# A nanobody at a helix and its flanking loops in an ArsR protein

A proline near the end of a helix marks this site on a bacterial regulatory protein of the ArsR family. Its ring offers a nonpolar surface between a glutamate and a leucine.

Target sequence: MTITLPNPTSRQQSTCCTPTETTIPRPAESRDLARRLKALSDPTRLQLLQLVAAHPGGRACICDLTEPLGVTQPTVSHHMKLLAESGFVTREQQGKWAHYTIRPEALNDIGQRLASLSHPCS

Starting nanobody sequence: QLQLVESGGGLVQAGGSLRLSCTASGSTYIMGWFRQGPGKEREFVASIFVESGDTYYADSVKGRFTISRDNAKNTLYLQMNSLKSEDTAVYYCAAWVYGASGRLSSHWGKGTRVTVSS

Co-folded model of the target and the binder:
Amino acid sequence: MTITLPNPTSRQQSTCCTPTETTIPRPAESRDLARRLKALSDPTRLQLLQLVAAHPGGRACICDLTEPLGVTQPTVSHHMKLLAESGFVTREQQGKWAHYTIRPEALNDIGQRLASLSHPCS
Amino acid sequence: QLQLVESGGGLVQAGGSLRLSCTASGSTYIMGWFRQGPGKEREFVASIFVESGDTYYADSVKGRFTISRDNAKNTLYLQMNSLKSEDTAVYYCAAWVYGASGRLSSHWGKGTRVTVSS
Repeated sequence: MTITLPNPTSRQQSTCCTPTETTIPRPAESRDLARRLKALSDPTRLQLLQLVAAHPGGRACICDLTEPLGVTQPTVSHHMKLLAESGFVTREQQGKWAHYTIRPEALNDIGQRLASLSHPCS
Repeated sequence: QLQLVESGGGLVQAGGSLRLSCTASGSTYIMGWFRQGPGKEREFVASIFVESGDTYYADSVKGRFTISRDNAKNTLYLQMNSLKSEDTAVYYCAAWVYGASGRLSSHWGKGTRVTVSS
């Protein structure tokens, strides 16, 4: 069994159509994914994450996050704490300002888990 | 140096509409509108991420104002409908760009006055 990239009209017979129990998420895996998705579900929090990702190196000072979205520094700190607790950013105090760095592996993992749902075996 | 030039302000009756424009002289990552009413601090109105087109609004203007951008003209717009007297303010165009240091820097226009009369 092999998931083969894009050959729909000359399709070979063997693709992703041999599911096993090891490909079906266990309840704990589903709960972890749900928790992480919940951390991303707030519009303001998601936008803050997008703003951090848009900075060079995926790293932004808290001072650069407040004004473009019209949110206060305590509100930014709250949202960034939730993102950090769920593994999407790291925080570093640098002088008087906190800096946040995106963790792309955490986002890539979510993307891969969601993408696996889009490959029907039919 | 990034230049932001606003236009479109004026006097309008309550319930009326007005469209503000802001032309940027260079590339931006985020653009937005802020306003400062008489005796008040400057407050956020709306912003747009240039690449994705995602938009954000202050609660006080949601459903009445629409931010948009013409990428070819590098021009930001604010369509203001159902205007109220509390919308009276100087409206400032703002943009965020990456400077030479890699830090996001803000740039501001001089503002355009909007007066809503009853």

Numbering runs sequentially along each chain and follows no antibody convention. All structures and binding outcomes here are computed predictions, not measurements.

At the outset, binder Ile30 and Trp96 rest against that proline, target Pro68, while binder Arg42 and Arg103 form salt bridges with target Glu67 and Asp64, respectively. Each step edits the best binder so far, called the reference.

## Around target Asp64 and Leu69

Step 1 is F49Q/R103N/L104Q, which moves predicted binding essentially nowhere. Binder Gln49 gives up the phenylalanine's packing against target Gln47 and Leu51, and binder Asn103 loses the salt bridge to target Asp64. A new hydrogen bond from binder Gln104 to target His55 may compensate. The starting design remains the reference.

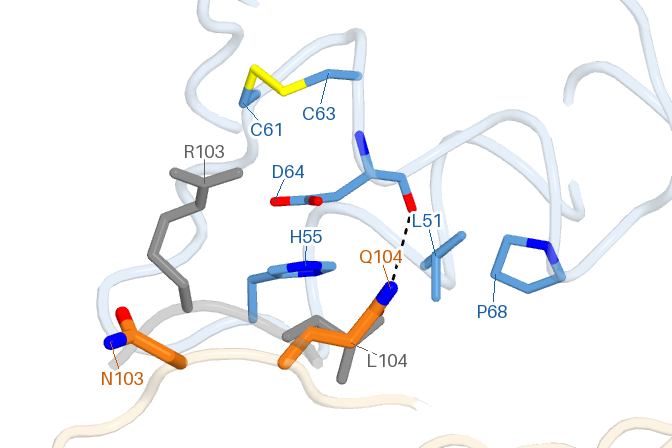
L104Q/R103N, with old side chains in gray, new ones in orange, and target residues including His55 and Asp64 in blue. Throughout, dashed lines are the polar contacts of just the one model drawn; some don't hold up in repeat predictions, and the text doesn't count them.

Step 2, Y29F/S47T/Y56W, leaves the binder's predicted hold tighter and becomes the reference. Binder Phe29 meets target Leu51, Ala54 and His55, where tyrosine had no lasting contact. Binder Thr47 keeps serine's hydrogen bond to the target Pro68 backbone and adds packing. Binder Trp56 extends to target Pro43 and Thr44 and hydrogen-bonds to the target Leu69 backbone. The added packing plausibly outweighs losses such as binder Arg42's salt bridge, though no single edit can take the credit.

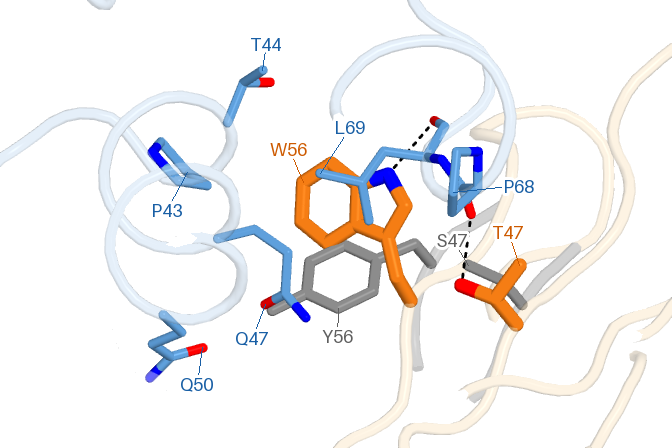
Y56W/S47T beside target Pro43, Thr44, Pro68 and Leu69.

## Target Leu51 and the His55 loop

In step 3, the I30L/F49R/R103G variant is predicted to be a far weaker binder than the reference and is dropped. It cannot be placed reliably on the target, so only the old contacts offer clues. The edits reshape a contact with target Pro68, put charge where phenylalanine met target Leu51 and Leu69, and remove the side chain paired with target Asp64.

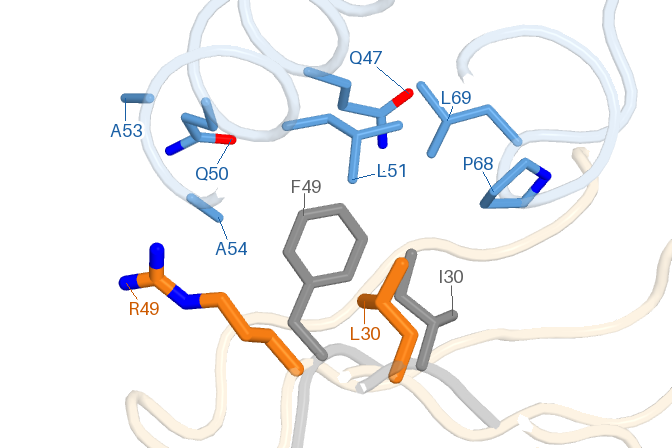
F49R/I30L near target Leu51, Pro68 and Leu69.

Step 4, F49I/Y98Q/L104K, is expected to bind much less tightly, and the reference stands. No dependable arrangement emerges. The binder gives up aromatic rings that lay against target Leu51, His55 and Pro56, along with a leucine touching target Asp64, and any of these could matter.

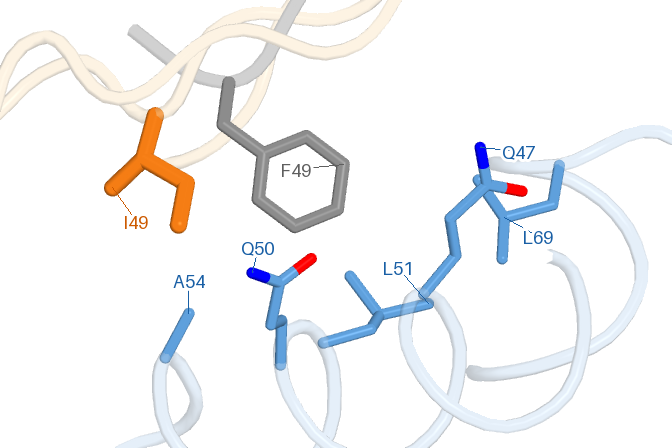
F49I among target Gln50, Leu51 and Leu69.

## Target Pro68 and its acidic neighbours

Step 5 tests W96V alone. The computed verdict is a large loss, with the binder's position uncertain. Binder Trp96, which is retained, spans target Glu67 and Pro68 and hydrogen-bonds to the glutamate. Valine has no side-chain donor and is probably too small to cover that surface.

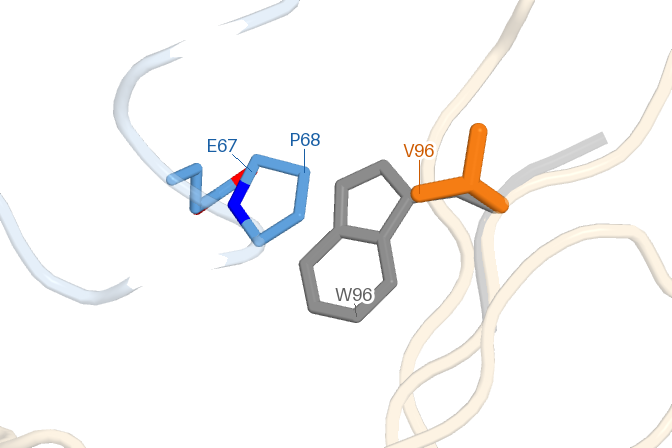
W96V, overlaid on the reference pose, beside target Glu67 and Pro68.

In step 6, L104R pushes predicted binding sharply downward and is discarded. Binder Leu104 lies against target Asp64 and makes a backbone hydrogen bond to it. Arginine might seem a natural partner for an aspartate, yet the variant has no convincing placement. Its length or charge may disturb that close backbone approach.

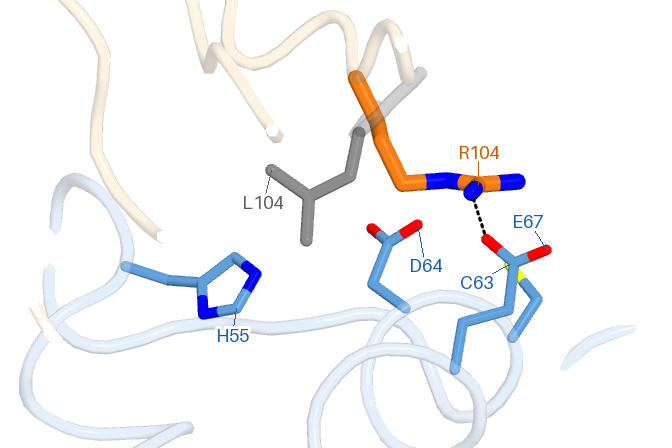
L104R near target His55, Asp64 and Glu67.

Step 7, W96R/Y98T/L104H, leaves the modelled hold far looser, so the reference is unchanged. The new contacts are unresolved. Removing binder Trp96 from target Pro68 is a plausible cause, given step 5, but the edits facing target Pro56 and Asp64 may contribute.

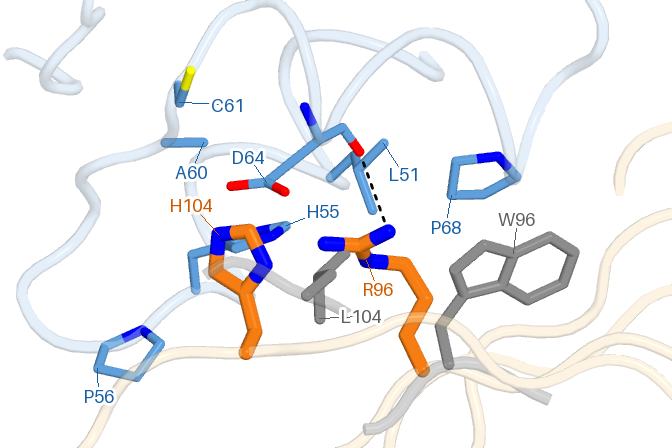
W96R/L104H with target His55, Asp64 and Pro68.

## The face bearing target Gln47, Leu51 and Ala54

In step 8, the F29Y/W56Y variant is a weaker binder in the prediction and is set aside. Binder Tyr29 hydrogen-bonds to the backbone of target Ala54 and His55 but loses target Leu51. Binder Tyr56 gains a hydrogen bond to target Gln50 while surrendering target Pro43, Thr44 and the Leu69 backbone bond. The new polar contacts apparently do not repay the lost packing.

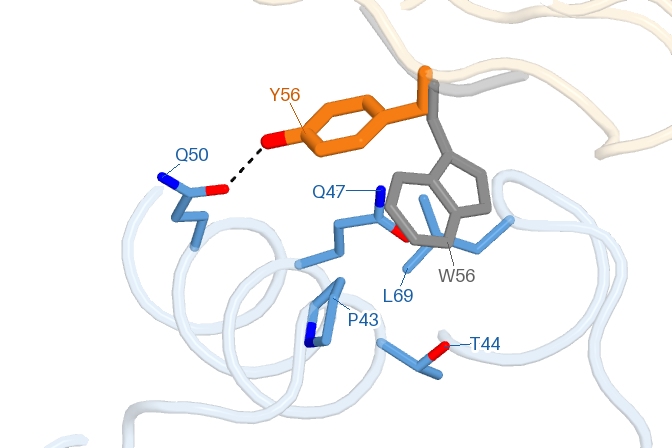
W56Y beside target Pro43, Thr44, Gln50 and Leu69.

Step 9, F29I/F49Y/R103H, is expected to bind less tightly and is not kept. It alters both binder phenylalanines touching target Leu51 and replaces the partner of target Asp64 with a shorter, mostly neutral histidine. Without a trustworthy complex, the cause stays open.

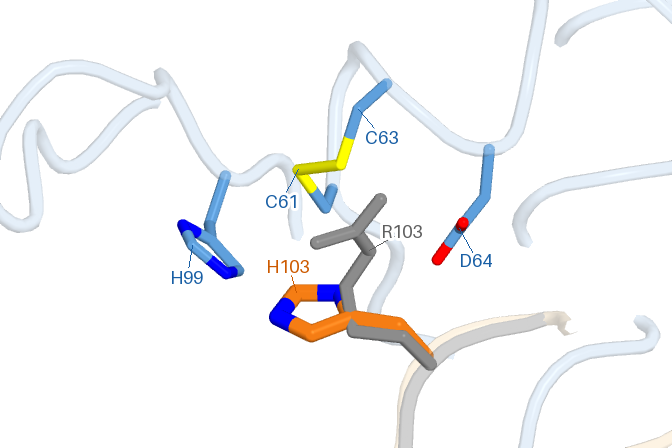
R103H near target Cys61, Cys63, Asp64 and His99.

Step 10 tests I30T. The verdict is a large predicted loss, with no well-defined binding mode. Binder Ile30, which stays, presses on target Pro68. Threonine is similarly branched but smaller and polar, suggesting that this contact needs nonpolar bulk.

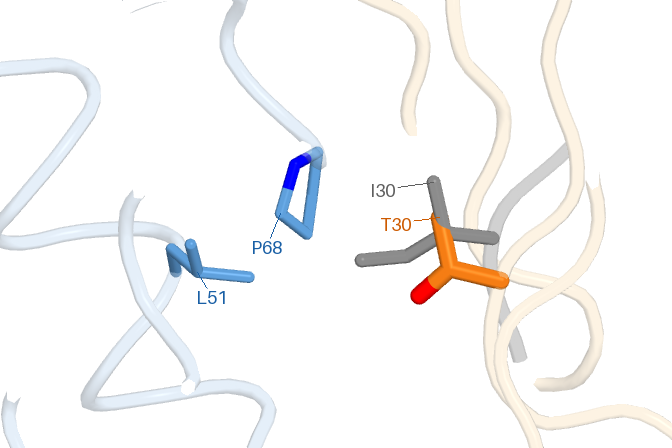
I30T with target Leu51 and Pro68.

## From the target's Cys61 and His99 strands to Ala54

In step 11, Y98R/R103Y pushes predicted binding upward, and both edits enter the reference. Binder Tyr103 forgoes the salt bridge to target Asp64, stays against target Cys61 and Cys63, and adds packing and a hydrogen bond with target His99. Binder Arg98 keeps target Pro56 and trades contact with target His55 for a hydrogen bond to the target Ala54 backbone. Either edit could carry the gain.

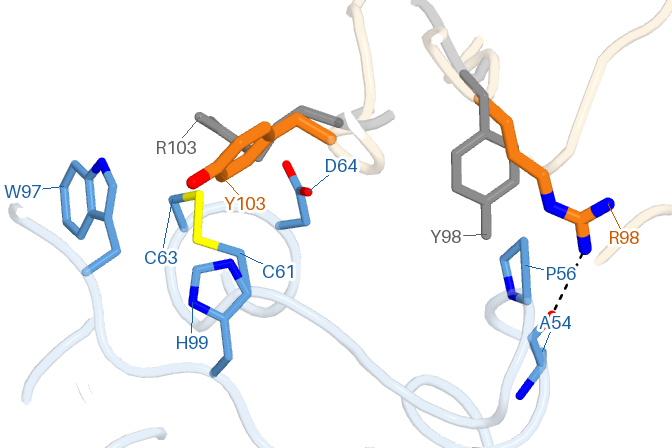
R103Y/Y98R with target Ala54, Pro56, Cys61, Cys63 and His99.

Step 12, F29D/W96Q/R98L, leaves the computed hold much looser and is dropped. The binder's placement is unclear. Polar side chains replace the rings that covered target Ala54, His55 and Pro68, a likely cost, while the effect of binder Leu98 cannot be separated.

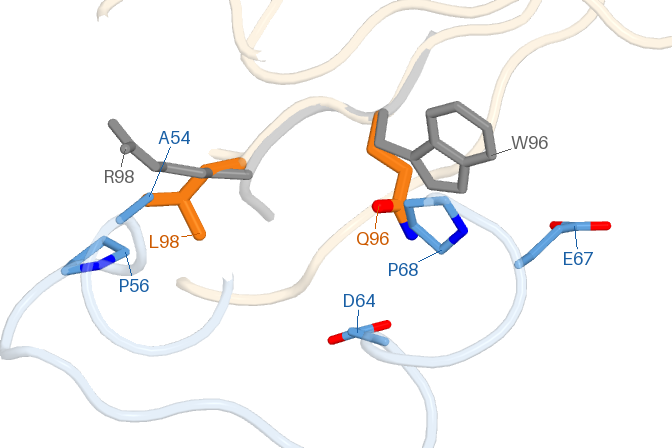
W96Q/R98L, overlaid on the reference pose, near target Pro56, Glu67 and Pro68.

In step 13, the F49L variant is a stronger predicted binder and becomes the reference. Binder Phe49 touched target Leu51, Ala54 and Leu69, whereas leucine touches only the alanine. Binder Ile30 now reaches target Leu51, although binder Trp56 loses its backbone hydrogen bond to target Leu69. The smaller side chain may let its neighbours settle better, but the contacts alone do not explain the gain.

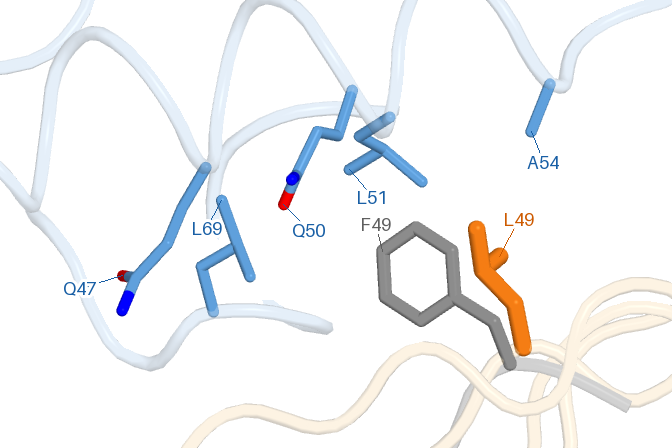
F49L among target Leu51, Ala54 and Leu69.

## Across target Pro56, Glu67 and Gln50

Step 14, S52T/R98L/S106K, is expected to bind more tightly, and all its edits carry forward. Binder Lys106 packs and forms a salt bridge with target Glu67, which serine only grazed. Binder Leu98 preserves contact with target Pro56, and binder position 52 has no persistent contact before or after. The charge pair is the likeliest contributor, though it is not tested alone.

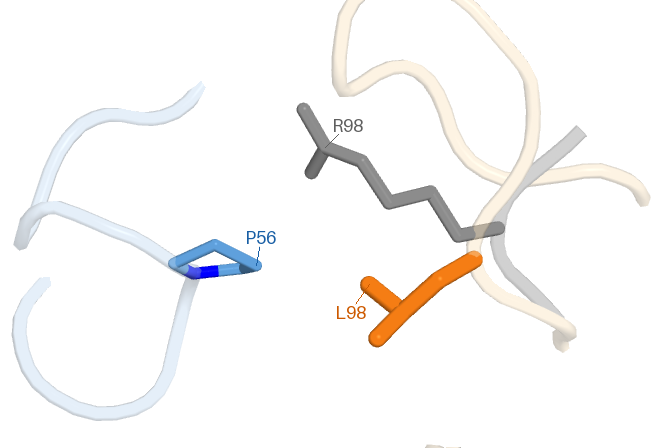
R98L beside target Pro56.

Step 15 tests L49F/W56Y/Y103R. The computed verdict is a large loss, and the reference holds. Binder Arg103 regains target Asp64 but abandons target His99, and binder Tyr56 adds a hydrogen bond to target Gln50. Binder Phe49 returns to target Leu51 as binder Ile30 loses it, mirroring step 13. The added salt bridge and hydrogen bond seem insufficient to offset these changes.

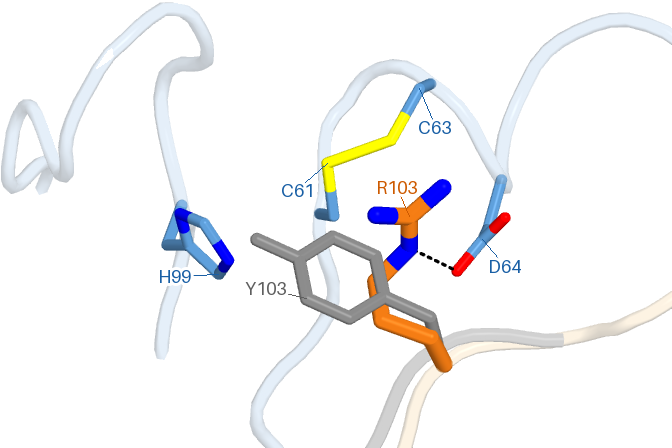
Y103R near target Cys61, Cys63, Asp64 and His99.

In step 16, T47V/D54S/Y103I drives predicted binding steeply downward and is discarded, with no reliable complex to inspect. Binder Asp54 only brushed target Gln50. The other edits remove hydroxyls from residues that hydrogen-bonded to the target Pro68 backbone and target His99, which seems the more probable cost.

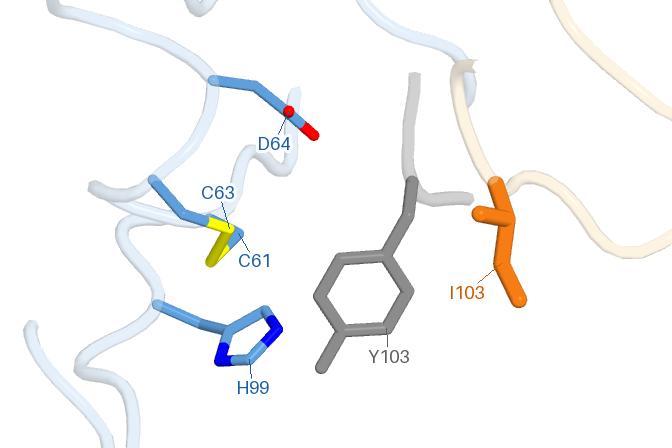
Y103I, overlaid on the reference pose, with target Cys61, Cys63 and His99.

Step 17, D54T/W56S/W96Y, leaves the predicted hold looser and is not adopted. Binder Thr54, like the aspartate, skims target Gln50. Binder Tyr96 still covers target Pro68 and hydrogen-bonds to target Glu67 instead of packing there, while binder Ser56 scarcely reaches target Gln47 and Leu69. Reduced aromatic coverage is a reasonable explanation.

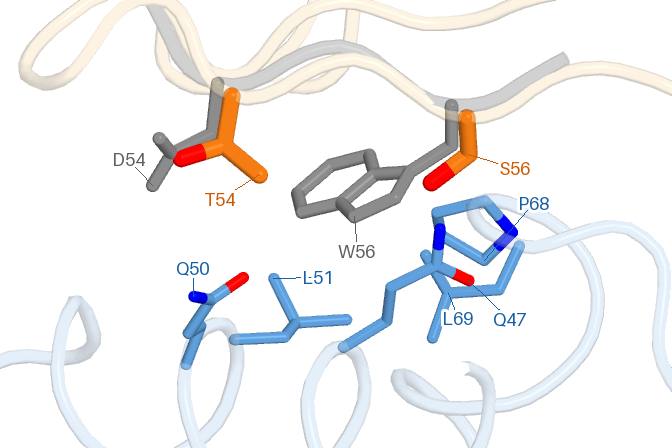
W56S/D54T beside target Gln47, Gln50 and Leu69.

## The whole interface

The best design is that of step 14, predicted to bind far better than the start, with a confidently modelled interface. It carries Y29F/S47T/F49L/S52T/Y56W/Y98L/R103Y/S106K.

Final sequence: QLQLVESGGGLVQAGGSLRLSCTASGSTFIMGWFRQGPGKEREFVATILVETGDTWYADSVKGRFTISRDNAKNTLYLQMNSLKSEDTAVYYCAAWVLGASGYLSKHWGKGTRVTVSS

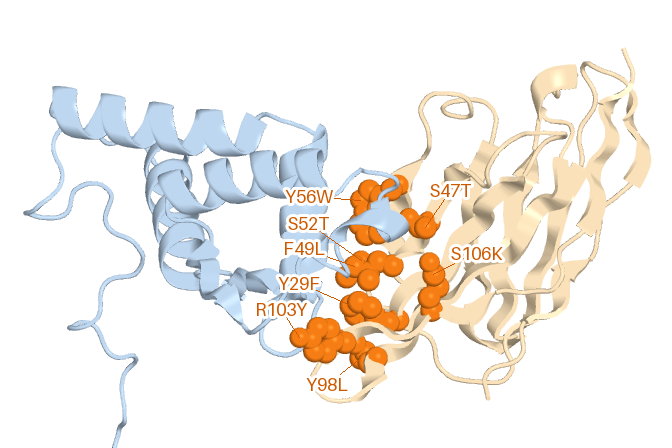
The final complex, with the target pale blue, the binder pale orange, and side chains that differ from the start as orange spheres.

The predictions favor bulky nonpolar cover for target Pro68 from binder Ile30 and Trp96, with leucines at binder positions 49 and 104, against target Ala54 and Asp64 respectively. Single edits support these choices, although glutamines at 49 and 104 are tolerated in one combination on the starting design.

On evidence from grouped edits, they also favor binder Phe29 at target His55, binder Trp56 across target Gln47 and Leu69, and binder Lys106 opposite target Glu67. Hydroxyl-bearing binder Thr47 and Tyr103 suit the target's Pro68 backbone and His99, while binder position 98 accepts varied side chains that reach target Pro56.

They disfavor a small polar residue at binder position 30, a small side chain at 96, arginine at 104, and, in general, polar contacts gained at the expense of packing.